# Shaping a minibinder against a cyanovirin-N domain

Our target was a cyanovirin-N domain-containing protein from the leotiomyceta fungi, or possibly one domain of it. Its site combined a short helix, neighbouring strands and an acidic loop carrying a valine.

Target sequence: MSFHESATHIELEDGHILKAVLRNEDGDEQESTLDLNTIIGNNDGHFYWEGENFHESASDISFEREGDEETPVLRAVLGNVEGEGQDADINLAERITNINGELVFQ

The starting minibinder, 83 residues long: SGELRRIVRRFFEVATSQARLMAGTTFDRIMALWDRMSEEDRRQLIDYFREALEEAKAGDSTAAYASLMGGGRAYKRIRERLQ

A model of the two together, with the target as the first chain:
Amino acid sequence: MSFHESATHIELEDGHILKAVLRNEDGDEQESTLDLNTIIGNNDGHFYWEGENFHESASDISFEREGDEETPVLRAVLGNVEGEGQDADINLAERITNINGELVFQ
Amino acid sequence: SGELRRIVRRFFEVATSQARLMAGTTFDRIMALWDRMSEEDRRQLIDYFREALEEAKAGDSTAAYASLMGGGRAYKRIRERLQ
Repeated sequence: MSFHESATHIELEDGHILKAVLRNEDGDEQESTLDLNTIIGNNDGHFYWEGENFHESASDISFEREGDEETPVLRAVLGNVEGEGQDADINLAERITNINGELVFQ
Repeated sequence: SGELRRIVRRFFEVATSQARLMAGTTFDRIMALWDRMSEEDRRQLIDYFREALEEAKAGDSTAAYASLMGGGRAYKRIRERLQ
């Protein structure tokens, strides 16, 4: 199950730390964090999974729950190899799940 | 190898993986046009990479990346002049 479907609160701290309040297997709520710098990078102005340190080349970083499904979208302006800023987005639900109240990259 | 190649090699020893990816891509683009560039243009590109190296050695990865972006912009201006 994607983490956002079982979360009561989701936010982005310091532009790169995903923080959520998640329902665990006991039905209780618990807080979990995941540093997106460990799992997301910037390739020539585009986000990509299994990279790292996207934050050092990013500006205007934002997180929003978008659309009818409240999809958890990370947006930023990423530096590209021509030295220009490029608008980028990534759907965090693609590879982040809730496993027993913990944010897990899969 | 040239002065720029030596600087980039040293940069790879101290930079983050993200900065190494940017530097490598920019370097490859520069080398494709290197022999067509003026000495002034070559010096300008070297100066951007030298600045990035010093910033990476100081642990300032955000500054180092910004300097590489300056190199990218300089490369773009040079490429457009050569076309």

Every structure and outcome here was predicted by computer, and none was tested at the bench.

The binder initially leaned mainly on two helices. Helix 2 reached the target's Asn42, Glu52, Glu56 and Val81, while helix 4 ran from the target's Glu56 and Ser57 to the stretch between Gly79 and Glu84. Each round mutated the best design so far, which we'll call the reference.

## Round 1: Y65R

Y65R underperformed the starting design in silico by a wide margin. The tyrosine, on helix 4, had rested against the target's Ser57. With arginine there, the binder could not be placed reliably, so we had no new contacts to inspect. Perhaps a flexible, charged chain was a poor substitute for a flat ring.

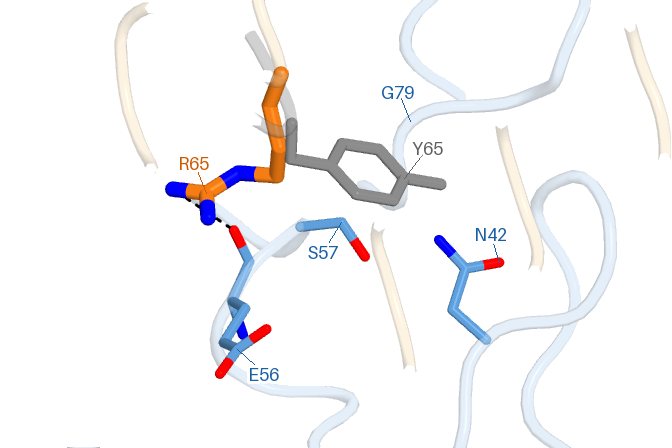
Y65R, with the old side chain in gray, the new one in orange, and target residues Asn42, Glu56, Ser57 and Gly79 in blue. Dashes in these pictures mark polar contacts in a single prediction; some don't hold up in repeat predictions, and the text doesn't count them.

## Round 2: T25Q

T25Q far outperformed the start in silico and became the reference. On helix 2, threonine had simply packed against the target's Val81. Glutamine kept that contact and added a hydrogen bond to the target's Asn43, probably thanks to its longer reach. Nearby, binder Arg29 gained a salt bridge to target Asp44, although binder Lys76 lost one to Glu82.

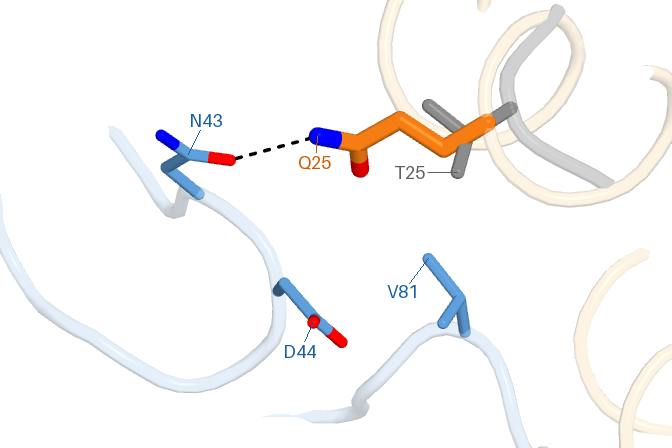
T25Q beside the target's Asn43, Asp44 and Val81.

## Round 3: Y65I/M69R

The helix 4 pair Y65I/M69R underperformed in silico. In the reference, Tyr65 hydrogen-bonded to the target's Asn42 and Gly79 backbone; isoleucine, lacking a hydroxyl, only packed against Glu56 and Ser57. Binder Met69 had covered the target's Gly79, Gly83 and Glu84, whereas arginine reached just Gly83. Binder Met22 also lost its packing. This round alone could not divide the blame.

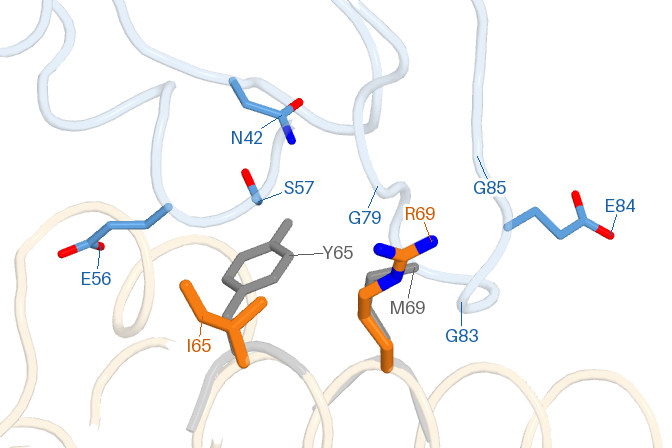
Y65I/M69R among target residues including Asn42, Glu56, Ser57, Gly79, Gly83 and Glu84.

## Round 4: M22L

With M22L, the design underperformed the reference in silico. Methionine on helix 2 had touched the target's Asn80 and Val81, but leucine kept only Val81, and binder Tyr65 lost its bond to the target's Gly79 backbone. Both side chains were hydrophobic, so the likely difference was shape, with the slender, unbranched one fitting better.

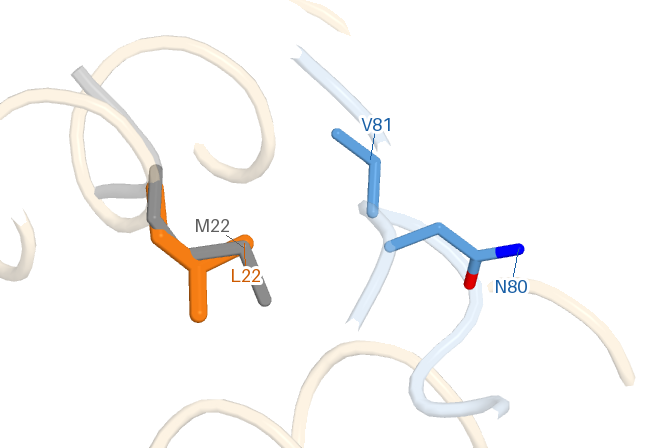
M22L next to the target's Asn80 and Val81.

## Round 5: L21S

L21S underperformed badly in silico. The leucine, on helix 2, had lain against the target's Asn43 and Tyr48, while serine made no lasting contact. Binder Tyr65 also lost its hydrogen bond to target Asn42. A small polar group presumably left this patch of strand uncovered.

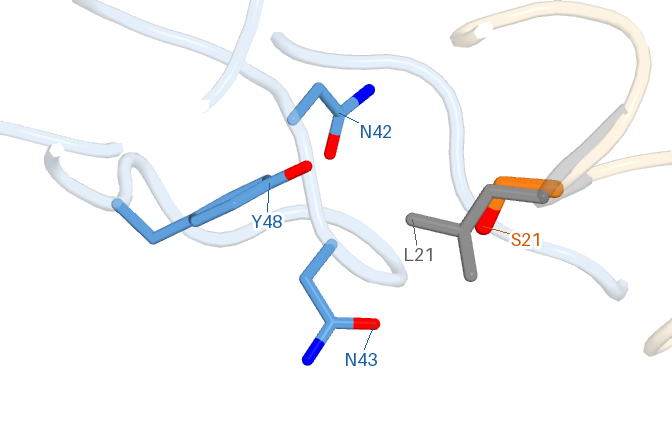
L21S facing the target's Asn42, Asn43 and Tyr48.

## Round 6: M69R

On its own, M69R greatly underperformed the reference in silico. Arginine touched the target's Gly83 and bonded to its backbone, but gave up methionine's packing on Gly79 and Glu84. Binder Tyr65 lost its hydrogen bonds too. Despite the acids nearby, this glycine-rich surface seemed to prefer a nonpolar chain lying along it. Curiously, the setback had been milder alongside Y65I.

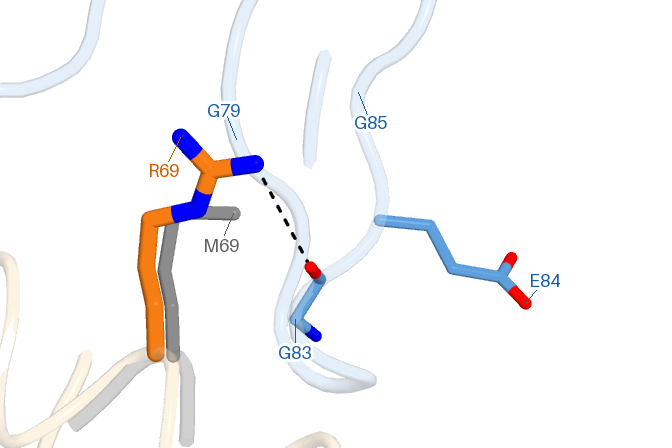
M69R over the target's Gly79, Gly83, Glu84 and Gly85.

## Round 7: T62R

T62R outperformed the reference in silico and was carried forward. Threonine on helix 4 had only grazed the target's Glu56. Arginine packed against that residue and hydrogen-bonded to the target backbone at His55 and Ala58. Here, it appeared, a long hydrogen-bond donor could reach the end of the target's short helix with little existing packing to sacrifice.

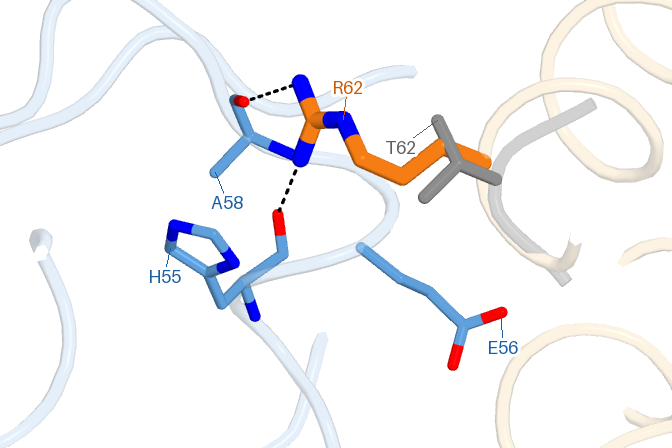
T62R with the target's His55, Glu56 and Ala58.

## Round 8: L21Y

In silico, L21Y underperformed by a long way. Where leucine had packed against the target's Asn43, tyrosine merely brushed Asn43 and Val81. The neighbours suffered as well: binder Gln25 lost its bond to Asn43, and binder Arg29 its salt bridge to target Asp44. Taken with the serine result, this suggested a spot with a narrow tolerance for size and polarity.

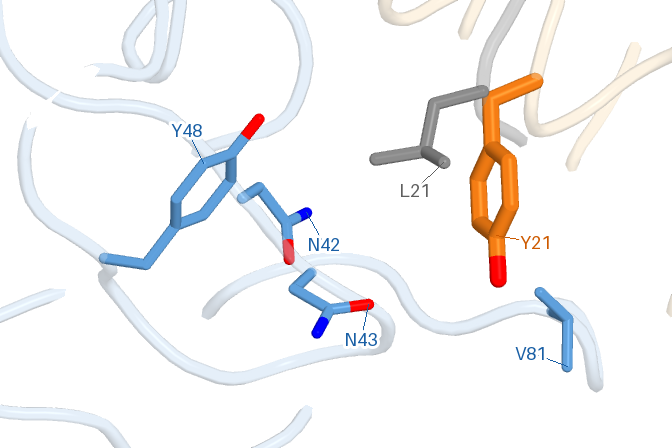
L21Y near the target's Asn42, Asn43, Tyr48 and Val81.

## Round 9: T26L/S61G

Together, T26L/S61G outperformed the reference in silico, and both mutations stayed. On helix 2, leucine settled against the target's Val81, which threonine had hardly reached, and binder Arg29 gained a salt bridge to target Glu82. On helix 4, glycine skimmed the target's Glu56 much as serine had. Extra hydrophobic cover for the valine was a plausible reason, but neither mutation was tested alone.

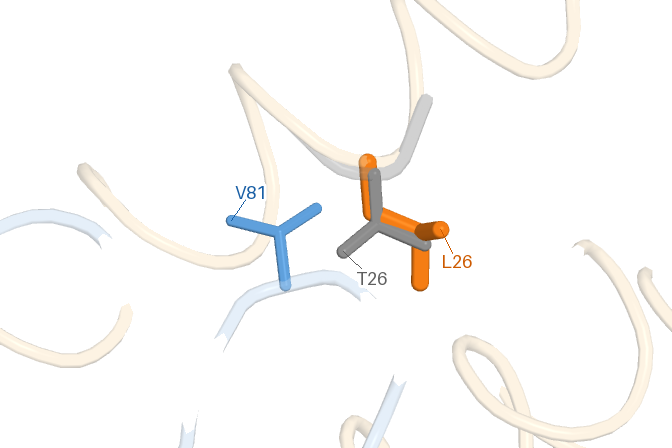
T26L beside the target's Val81.

## Round 10: G61L

G61L underperformed in silico. Leucine had no more than glycine's glancing contact with the target's Glu56. Meanwhile binder Arg62 stopped packing against that glutamate, and binder Tyr65 lost its bond to the target's Gly79 backbone. The added bulk may have disturbed its neighbours while offering nothing in return.

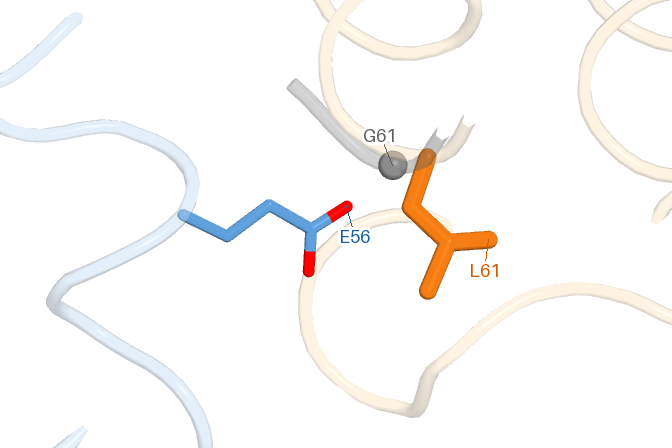
G61L near the target's Glu56.

## Round 11: R73Y

R73Y roughly matched the reference in silico and was not adopted. Tyrosine lost arginine's packing and hydrogen bond at the target's Gly83, yet the backbone-to-backbone bond with target Glu82 survived. This helix 4 position apparently depended more on its main chain than on its side chain.

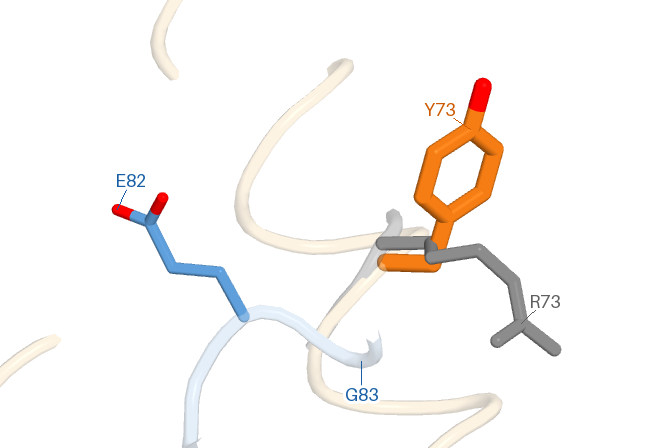
R73Y alongside the target's Glu82 and Gly83.

## Round 12: M22F

The M22F variant underperformed heavily in silico. Phenylalanine touched the target's Asn80 and Val81 just as methionine had, so the local contacts did not explain the drop. Farther off, binder Thr16 lost its packing on target Glu56, and binder Arg62 its bond to the target's Ala58 backbone. Possibly the rigid ring shifted how the whole binder sat.

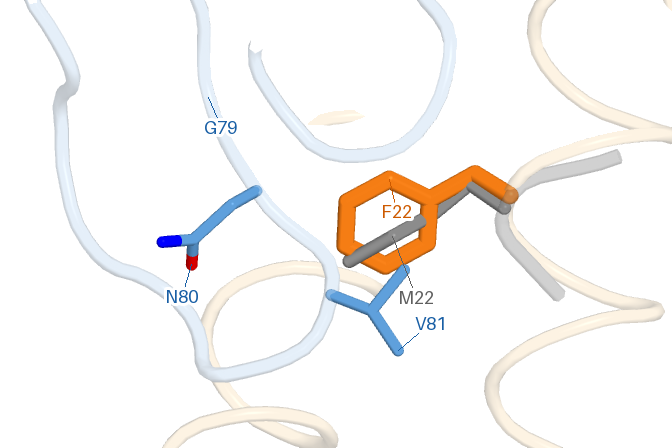
M22F against the target's Gly79, Asn80 and Val81.

## Round 13: L21K/Q25H

L21K/Q25H sharply underperformed the reference in silico. Lysine retained leucine's contacts with the target's Asn43 and Tyr48, but brought a charge that may have been costly to bury. Histidine stayed against target Val81 while losing glutamine's hydrogen bond to Asn43. Either mutation, or both, could have been responsible.

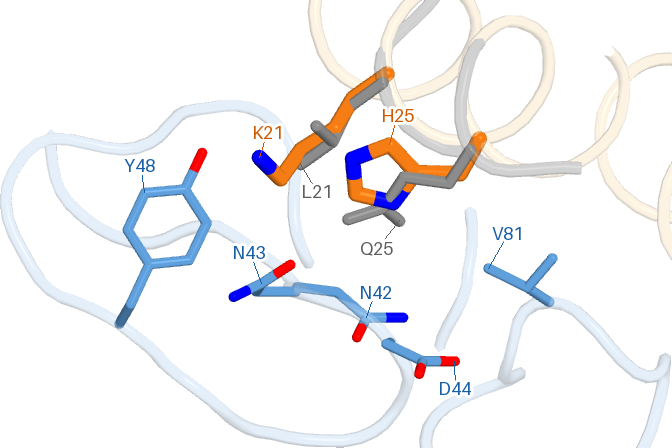
L21K/Q25H with the target's Asn42, Asn43, Asp44, Tyr48 and Val81.

## Round 14: A19N

A19N outperformed the reference in silico and took its place. Alanine on helix 2 had scarcely met the target's Glu56, whereas asparagine hydrogen-bonded to it. The amide likely helped by giving another donor to a carboxylate already bonded to binder Thr16, with no contacts lost elsewhere.

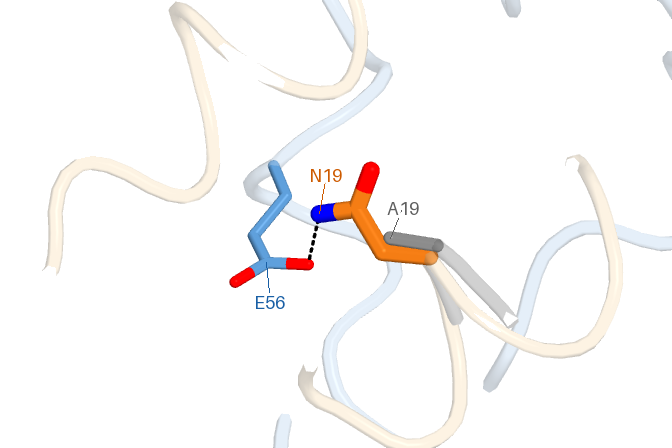
A19N next to the target's Glu56.

## Round 15: L26E/K76Y

L26E/K76Y underperformed severely in silico, and no trustworthy placement of the binder emerged. In the reference, binder Leu26 had covered the target's Val81, and Lys76 on helix 4 had packed against target Glu82 and Glu84, forming a salt bridge with the latter. Adding an acid and removing a base plausibly made this acidic region less welcoming, though the two effects could not be separated.

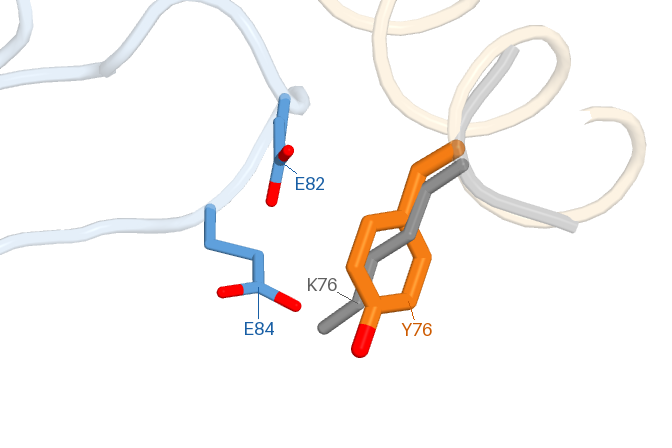
K76Y, with the variant overlaid on the earlier design's pose, near the target's Glu82 and Glu84.

## Round 16: R29P

R29P came out about level in silico, so the reference kept its arginine. That side chain had formed salt bridges with the target's Asp44 and Glu82 and leaned on Val81; proline held no consistent contact. Given proline's tendency to strain helices, you might have expected a penalty. The contacts did not account for its absence.

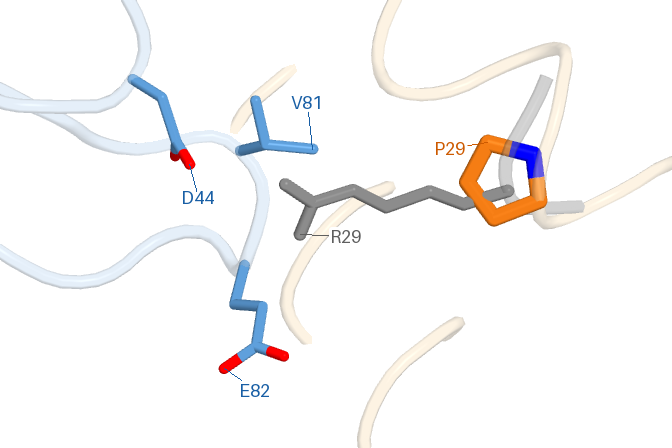
R29P with the target's Asp44, Val81 and Glu82.

## Round 17: M69H/Y75R

By a large margin, M69H/Y75R underperformed in silico, leaving the binder's position uncertain. Met69 had lain across the target's Gly79, Gly83 and Glu84, while Tyr75, also on helix 4, had only a faint contact with target Glu82. Round 6 made the loss of methionine a natural suspect, but neither of these mutations was isolated.

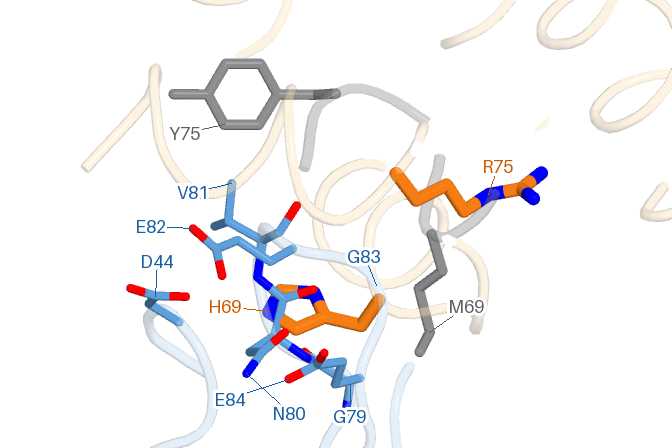
M69H/Y75R, superimposed on the earlier design's pose, beside the target's Asp44 and Gly79 through Glu84.

## Round 18: T16S

T16S performed on a par with the reference in silico and was not retained. In this binder loop, serine preserved threonine's hydrogen bond to the target's Glu56 but not its packing, and binder Ser17 gained a bond to target Asn53. The hydroxyl seemed to matter more than the methyl group.

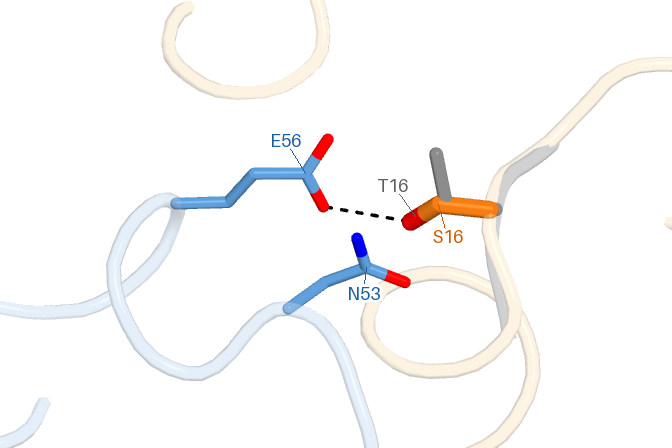
T16S near the target's Asn53 and Glu56.

## What the predictions favored

The best design overall was the reference from round 14, carrying A19N/T25Q/T26L/S61G/T62R. It far outperformed the start in silico, with a confidently predicted interface.

Final sequence: SGELRRIVRRFFEVATSQNRLMAGQLFDRIMALWDRMSEEDRRQLIDYFREALEEAKAGDGRAAYASLMGGGRAYKRIRERLQ

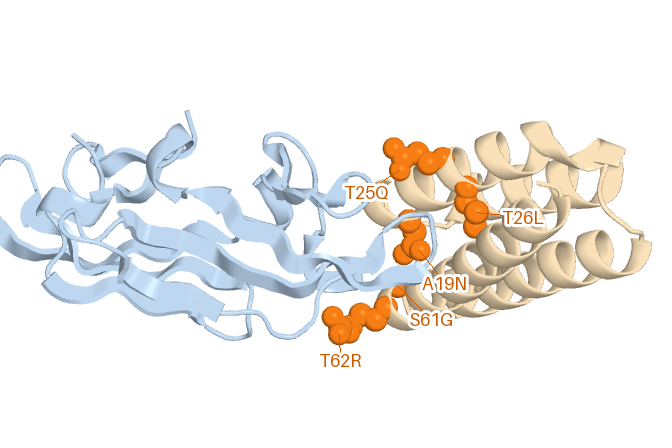
The whole final complex, with the target in pale blue, the binder in pale orange, and side chains that differ from the start as orange spheres.

So what did this target want? On binder helix 2, the predictions favored closely fitted nonpolar side chains: leucine at 21 against the target's Asn43 and Tyr48, and methionine at 22 against its Asn80 and Val81. Glutamine at 25 linked those patches, and leucine at 26, introduced along with glycine at 61, added cover for the valine. On helix 4, they favored tyrosine at 65, offering both a ring and a hydroxyl, and methionine at 69 across the target's glycines.

Around the target's Glu56, they favored hydrogen-bond donors: a hydroxyl at binder position 16, asparagine at 19, and arginine at 62 reaching the nearby backbone. Binder Lys76 and Arg79 complemented the target's Glu84 and Glu82, though neither was tested alone, while positions 29 and 73 each tolerated the replacement tried.

The predictions argued against shrinking or enlarging Leu21, putting a branched or aromatic chain at 22, adding bulk at 61, and probably placing an acid at 26. They also argued against arginine at 65 or 69: even on this acidic target, positive charge was no substitute for a side chain that fitted.